User: A patch of helix and loops mixes greasy side chains with charged and polar ones. How can a binder cover the greasy parts without stranding polar groups away from water? My target is a bacterial ribonuclease, and the binder is a nanobody.

Target sequence: MPAHRRAERSGRKAALSSLPPEAQRTLLLIKQGGPFPYPRKDGSTFGNYEKRLPYQPRGHYREYTVPTPGSRDRGARRIIAGSPPETSGEYYYTDNHYRSFRRIRE

Starting nanobody: DVQLVESGGGLVQAGGSLRLSCAASGFTFSNYVMYWGRQAPGKGREWVSGISKAGNITAYASSVKGRFTISRDNAKNTLYLQMNNLKPEDTALYYCARQDLNNPLLLYWGQGTQVTVSS

Modelled complex:
């Protein structure tokens, strides 16, 4: 039986220029390999346990803090980078602590 | 001490061009991402553009993309902003900035250079 439906949408995307300035600065840091504002956390493995991003082996996704102005903690904003983070071109933005993502369009 | 000194601002007619410079001292310039920001009268600071340490990766606010070009010369410790097709809404005090790695919500800012675009 041929499949009637195929993935016809490009998925959720956001233009880099439409993201908060902190996200744009974080992406620049990711691409150059740091230094990062939260060095104990930034660059650590993101597990994707809720499977909201495409399946990849453990270690493929790395997470980076997008600073939230006025927050005393790291806030809810992140960029997730596919490996290698500096060059992959695979970046996702969340502003709600991993509950949803948009693919960053550069 | 870290110093960032902007220059090149001025009065220009809409559609005109200006090139801003930012002379950096007191730190190893080539080790830092650099930014331009601006503040229009009665508004908060707005991010304009950023550039990687080597100068090969750039990003722009949507309001300036295609009109402004950020660049750097690491041998001269200088950051640049080429501004073309200027509009009255580009009128602002323009600052260069360096990231503060110990407090990610802060940037080290210069004193700024005024750009005024007449209609």
């Amino acid at each position: 039986m041929p499949a009637h439906r195929r993935a016809e949408r490009s998925g959720r995307k956001a233009a880099l220029s439409s993201l908060p300035p902190e996200a744009q600065r974080t992406l620049l840091l990711i691409k150059q390999g740091g230094p990062f504002p939260y060095p104990r956390k930034d660059g650590s493995t993101f597990g994707n346990y809720e499977k909201r991003l495409p399946y990849q082996p453990r270690g493929h996704y790395r997470e980076y803090t997008v600073p939230t102005p006025g927050s005393r903690d790291r806030g809810a904003r992140r960029i997730i980078a596919g490996s290698p983070p500096e060059t992959s071109g695979e970046y996702y933005y969340t502003d709600n602590h991993y509950r949803s993502f948009r693919r960053i369009r550069e | 001490d870290v110093q960032l000194v902007e220059s090149g601002g001025g009065l220009v007619q809409a559609g005109g061009s200006l090139r801003l410079s930012c002379a950096a001292s007191g730190f190893t310039f080539s080790n830092y991402v650099m930014y331009w920001g601006r503040q229009a009268p009665g508004k908060g600071r707005e991010w304009v553009s950023g550039i990687s340490k080597a100068g090969n990766i750039t990003a722009y606010a949507s309001s300036v993309k295609g009109r402004f070009t950020i660049s750097r010369d690491n041998a001269k410790n200088t950051l640049y902003l080429q501004m073309n097709n200027l509009k009255p809404e580009d009128t602002a005090l323009y600052y260069c900035a360096r990231q503060d790695l110990n407090n990610p919500l802060l940037l080290y800012w210069g004193q700024g250079t005024q750009v005024t675009v007449s209609s």

Model: It needs a shape that fits and partners for the polar groups it buries. All structures and binding effects here come from computation, not measurement. The starting nanobody has no reliably predicted placement on the target. Each round compares a binder edit with the best design so far, called the reference. Numbering runs sequentially along each chain, without an antibody scheme.

User: Does the G50N variant bind the target less or more avidly than the starting reference?

Model: Less avidly, by prediction. The edit puts a polar amide in CDR2 where glycine has no side chain. Neither version docks convincingly, so contacts cannot explain the loss.

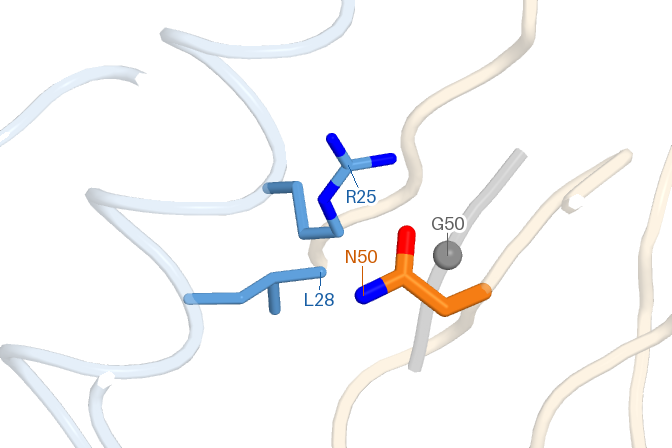
G50N with target R25 and L28, showing the old side chain in gray, the new one in orange and target residues in blue. In every panel, a dashed line is a polar contact in that particular model; a bond that most other predictions lack is treated as absent in the text.

User: Before I put L101F on the order sheet, does it hurt binding?

Model: Yes, predicted binding suffers. This CDR3 position stays hydrophobic but trades a branched side chain for a flat ring. The placement is uncertain with either, so I cannot say what the ring meets.

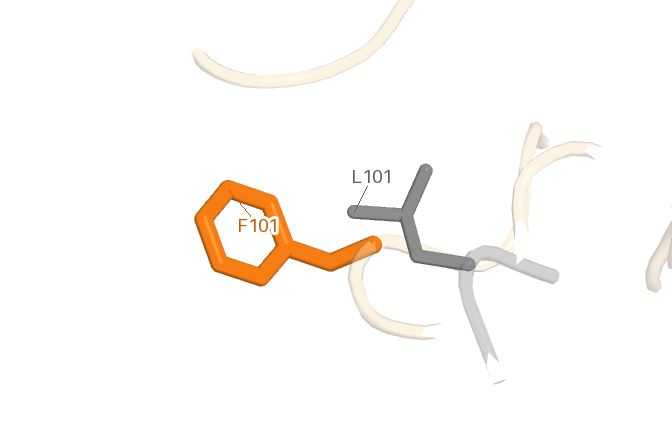
L101F, with the old binder laid onto the new pose and no target residue near enough to draw.

User: Would you keep S52D or drop it?

Model: Drop it; modelled binding weakens. A small hydroxyl in CDR2 becomes a negative carboxylate. Such a charge is generally costly to bury without a partner, but neither complex is dependable enough to show whether that happens here.

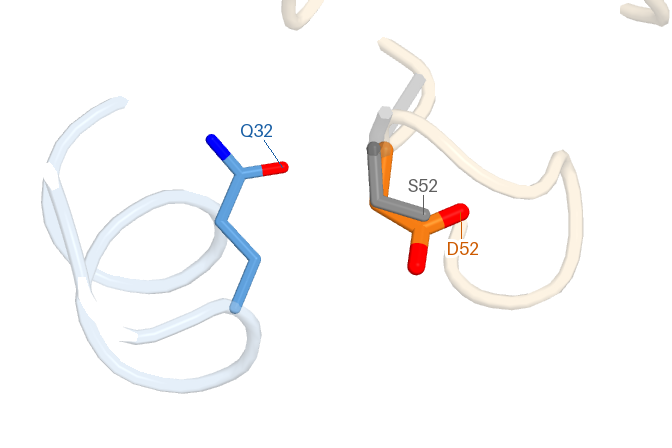
S52D, shown with target Q32.

User: Does G50M outperform the reference?

Model: No, it is predicted to underperform, and the docking stays unresolved. Both polar asparagine and greasy methionine lose to glycine, which may mean that this CDR2 position has little room or needs a flexible backbone.

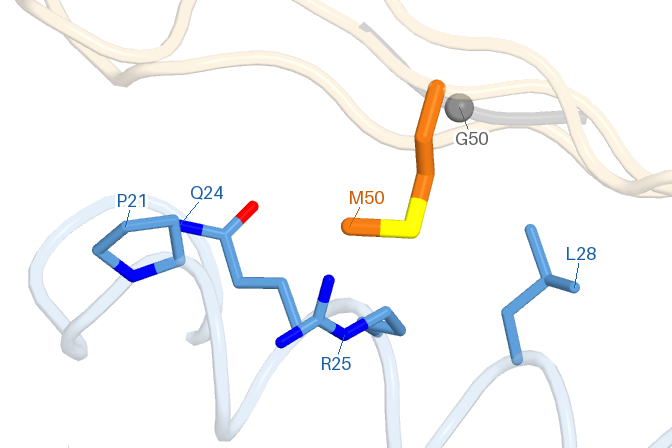
G50M with target P21, Q24, R25 and L28.

User: Is binding less or more avid with L101W?

Model: Less avid, the prediction says. Tryptophan offers CDR3 a broader surface than leucine, yet the binder still finds no clear seat on the target. Added aromatic bulk is evidently insufficient in this reference.

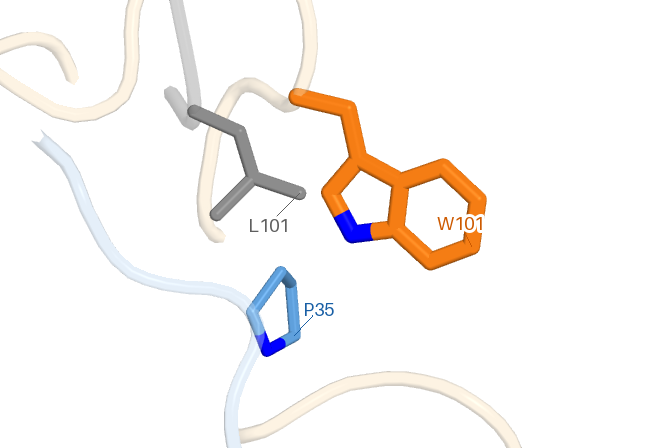
L101W, shown with target P35.

User: Before I order Q99F, does it harm binding?

Model: Yes, computed binding falls. Phenylalanine replaces a CDR3 amide with a ring that lacks its hydrogen-bonding groups. Without a trustworthy arrangement before or after, the cause remains open.

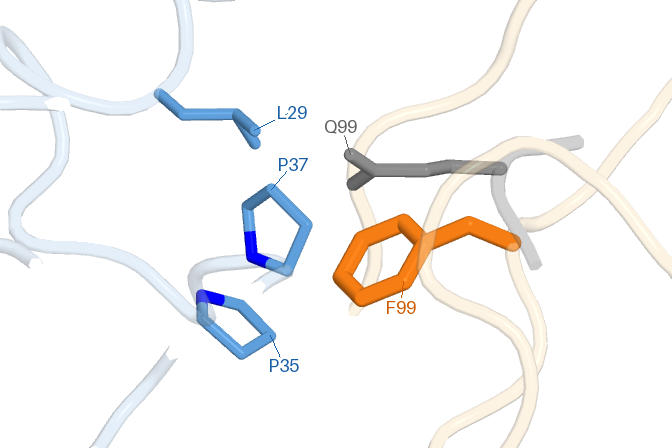
Q99F with target L29, P35 and P37.

User: And Q99W, keep or drop?

Model: Drop it; binding is expected to suffer. There are again no reliable contacts to compare, although losses with both aromatics suggest that position 99 is a poor home for a large ring.

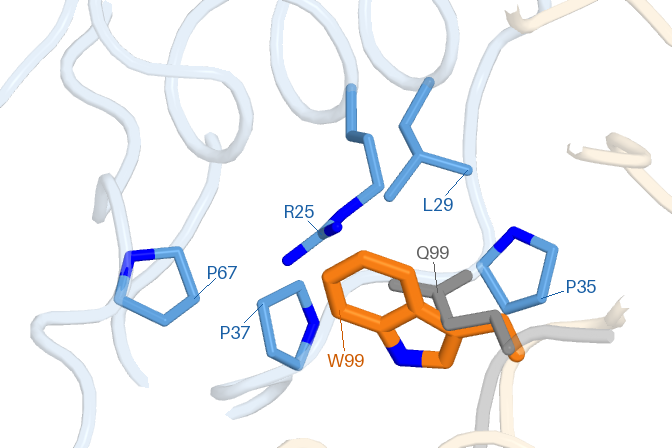
Q99W with target R25, L29, P35, P37 and P67.

User: Does L101K beat the reference at binding?

Model: No, they perform about alike in the prediction, so leucine stays. Its own contacts are uncertain, and the lysine makes no consistent contact with the target. A flexible, charged side chain left in water could plausibly cost little and add little.

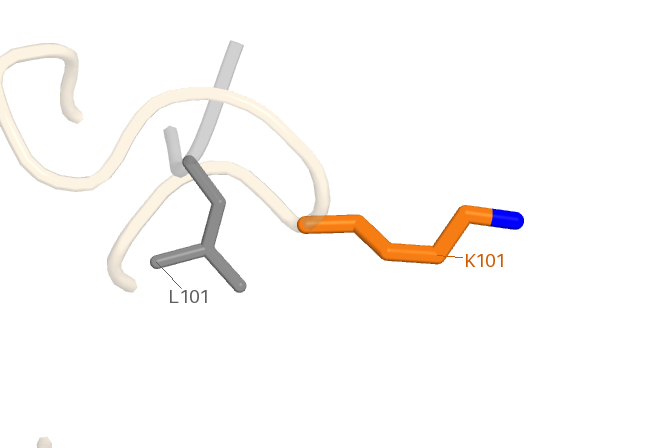
L101K, with the old binder superimposed on the new pose and no target residue within drawing range.

User: May I ask whether A54S binds less or more avidly?

Model: About equally avidly, as modelled. Serine adds only a hydroxyl to this CDR2 alanine, and neither version has a well-defined position on the target. The starting design remains the reference.

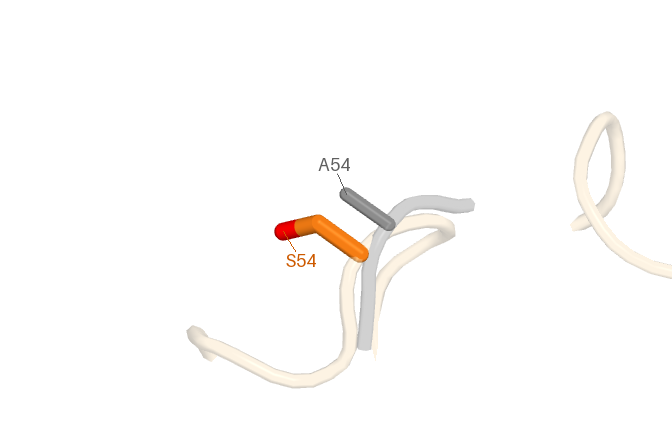
A54S, with no target residue close enough to show.

User: If K53Q goes on the order sheet, does binding pay for it?

Model: Yes, predicted binding declines. Glutamine removes a positive charge from CDR2 while retaining a fairly long, polar side chain. Both placements are doubtful, so no particular contact accounts for the decline.

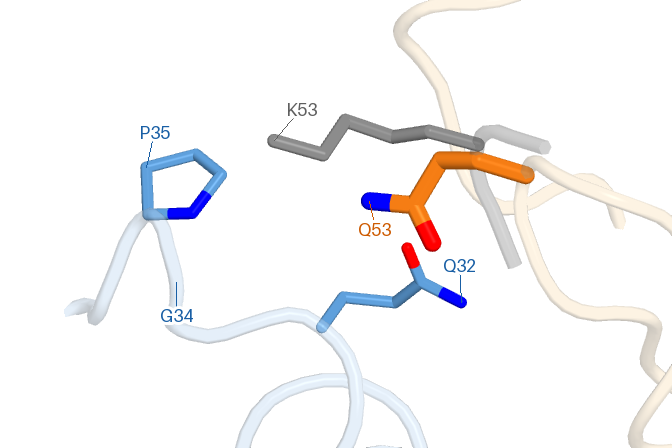
K53Q with target Q32, G34 and P35.

User: Would you keep the V33Y variant?

Model: Drop it; computed binding worsens. A compact CDR1 valine becomes a much larger phenol. Crowding is conceivable, but neither version docks firmly enough to show it.

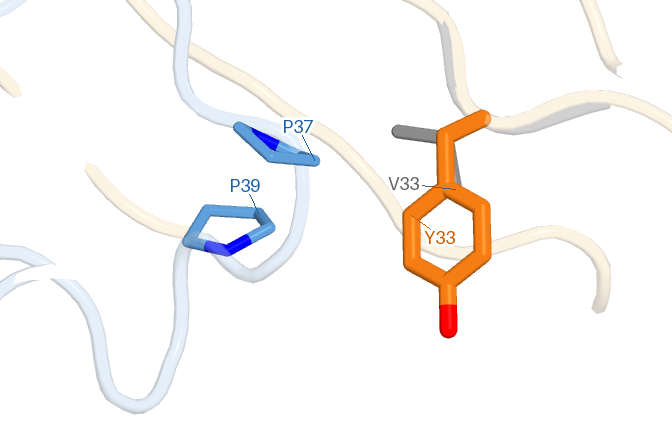
V33Y with target P37 and P39, the old binder overlaid on the new pose.

User: Does K53A outperform the reference?

Model: Yes, it is predicted to outperform. With lysine the placement is unresolved; with alanine, this CDR2 position makes a backbone hydrogen bond to target Q32. Since glutamine also removes the charge and does worse, the likelier benefit is a short side chain that lets the backbone approach. K53A joins the reference.

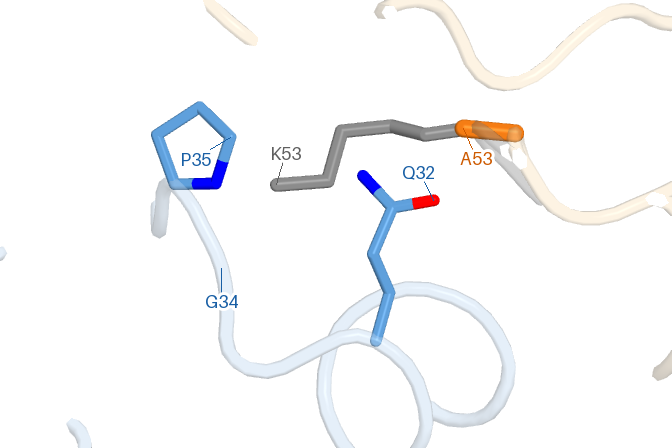
K53A with target Q32, G34 and P35.

User: On that reference, does L105G bind less or more avidly?

Model: More avidly, by prediction, so it is carried forward too. The CDR3 leucine rests against target P67, whereas glycine only grazes target R25, P67 and P69. Reduced packing does not itself explain a gain. Perhaps shedding bulk or freeing the backbone lets the loop settle more comfortably.

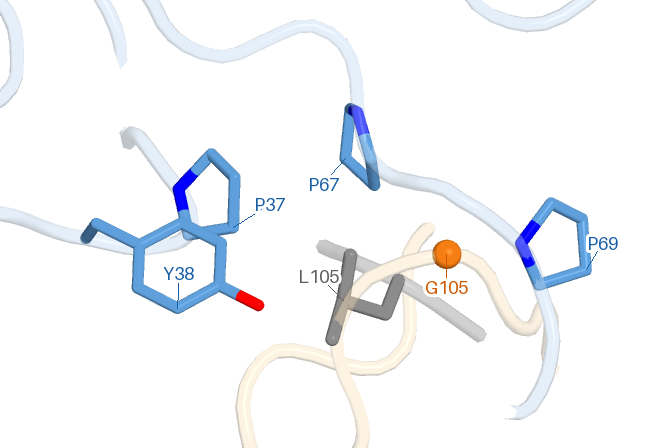
L105G with target P37, Y38, P67 and P69.

User: Before I add Q99E to the order, does it hurt binding?

Model: No, it helps predicted binding greatly. Glutamine only brushes target L29, P35 and P37. Glutamate, nearly the same size but negative, forms a salt bridge with target R25 and lies against L29. Backbone hydrogen bonds also appear elsewhere, from binder N31 to target Q32 and from binder G105 to target R25. Pairing with the arginine seems to anchor CDR3 and help the surrounding interface close up. Q99E enters the reference.

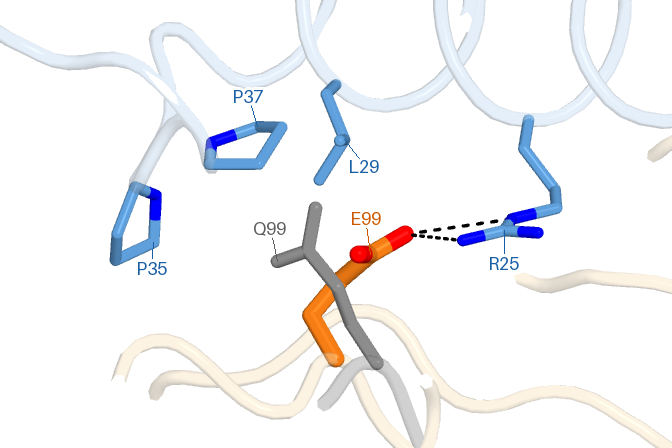
Q99E with target R25, L29, P35 and P37.

User: Would you keep G105Q or drop it?

Model: Drop it; modelled binding suffers badly. Glutamine hydrogen-bonds to target Y38 and the backbone of D73, and leans on S71, but glycine's backbone bond to target R25 is gone. The new contacts apparently fail to compensate. Glycine beats both leucine and glutamine here, suggesting that a bulky side chain interferes with the loop's preferred fit.

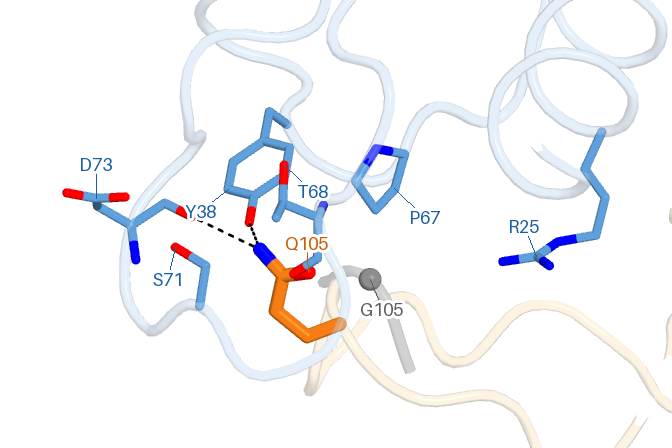
G105Q with target R25, Y38, P67, T68, S71 and D73.

User: Does L101Y do better than the reference?

Model: Yes, it does better in the prediction and becomes the new reference. Leucine contacts target P35; tyrosine spreads across P35, F36 and P37 and hydrogen-bonds to the backbone of P35. Binder P104 gains packing against target P67, and binder L106 against target P69, although binder N31 loses its backbone bond to target Q32.

Aromatic faces suit proline rings, and tyrosine also carries a hydroxyl, which may explain the fit. Phenylalanine and tryptophan lose at this position, but those rounds use the starting design with its uncertain docking. The difference could therefore lie in the hydroxyl, an already anchored loop, or both.

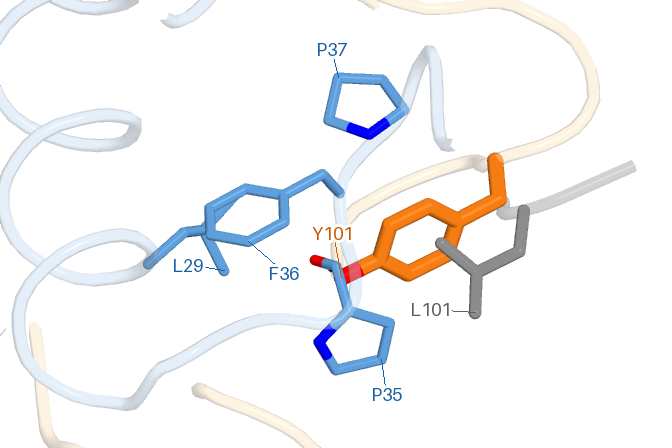
L101Y with target L29, P35, F36 and P37.

User: Does the binder hold on less or more avidly with Y35E?

Model: Far less avidly, as computed. The CDR1 tyrosine lies against target R25, and its glutamate replacement forms a salt bridge with that arginine. Meanwhile binder E99 loses its own bridge and merely rests against R25. Binder W47 loses its packing with R25, and binder Y101 with target P35, while binder S52 gains contact with target Q32. I infer that the added acid competes for an arginine that already has a partner, disturbing the packing around it.

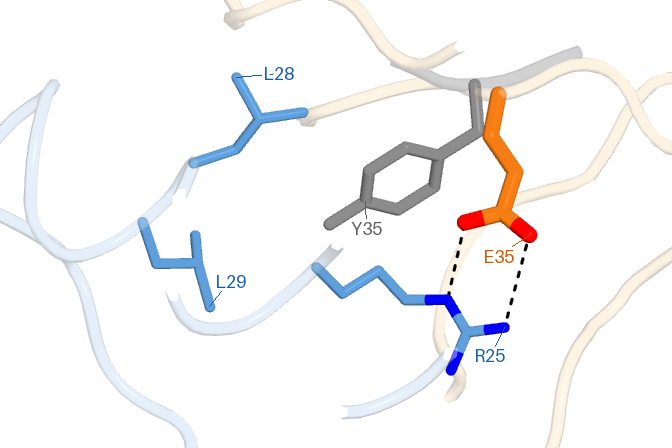
Y35E with target R25, L28 and L29.

User: Before E99F goes on the sheet, does it damage binding?

Model: Yes, predicted binding drops sharply. The salt bridge to target R25 disappears, and the binder no longer has a credible placement. Phenylalanine cannot supply the negative charge, which supports reading E99 as an anchor.

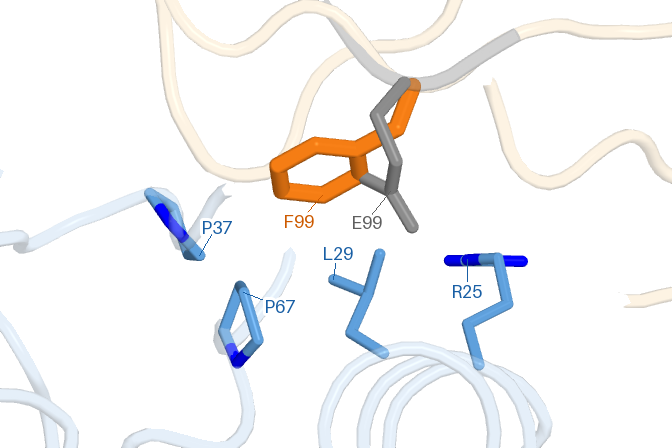
E99F with target R25, L29, P37 and P67.

User: Is I51R one to keep or drop?

Model: Either way; expected binding hardly shifts, so the reference keeps isoleucine. Both side chains at this CDR2 position only skim target L28, which probably explains why such a large chemical change matters so little.

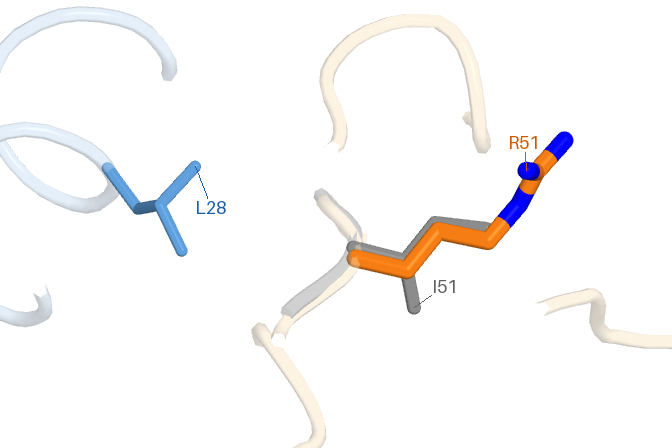
I51R, shown with target L28.

User: Which design comes out best overall?

Model: The one carrying K53A + Q99E + L101Y + L105G. It is predicted to bind far better than the start, with a confidently modelled interface.

Final sequence: DVQLVESGGGLVQAGGSLRLSCAASGFTFSNYVMYWGRQAPGKGREWVSGISAAGNITAYASSVKGRFTISRDNAKNTLYLQMNNLKPEDTALYYCAREDYNNPGLLYWGQGTQVTVSS

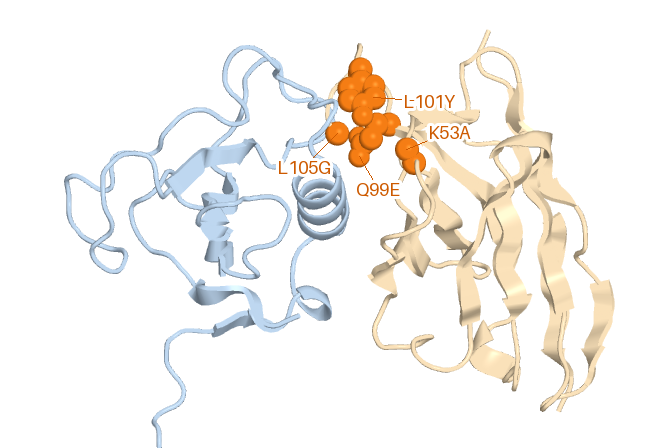
The whole final complex, with the target in pale blue, the binder in pale orange and side chains that differ from the start as orange spheres.

User: So what does this target want from a binder?

Model: The predictions favor an interface organized around target R25. Binder E99 supplies its negative partner, G105 makes a backbone hydrogen bond to it, and Y35, L107 and framework W47 pack around it. W47 also covers target P21 and Q24.

Along the same helix, the modelled fit uses aliphatic side chains: binder V33 against target L28 and L29, and binder I57 against target L28 and K31. A small alanine is favored at binder 53, where a backbone bond reaches target Q32. The proline-rich loops appear to suit rings and hydrophobic surfaces, with binder Y101 over target P35, F36 and P37, binder P104 against target P37, Y38 and P67, and binder L106 on target P69. Binder W47, I57, P104, L106 and L107 are never varied, so their roles rest on modelled contacts alone.

The predictions disfavor aromatics at binder 99, a competing acid at 35, and long side chains at 53 or 105. Larger residues at 33 and 50 and aspartate at 52 also lose, though these are examined only in the uncertainly docked start. Above all, they favor a well-placed glutamate at 99, a tyrosine at 101, and small residues where the binder's backbone meets the target.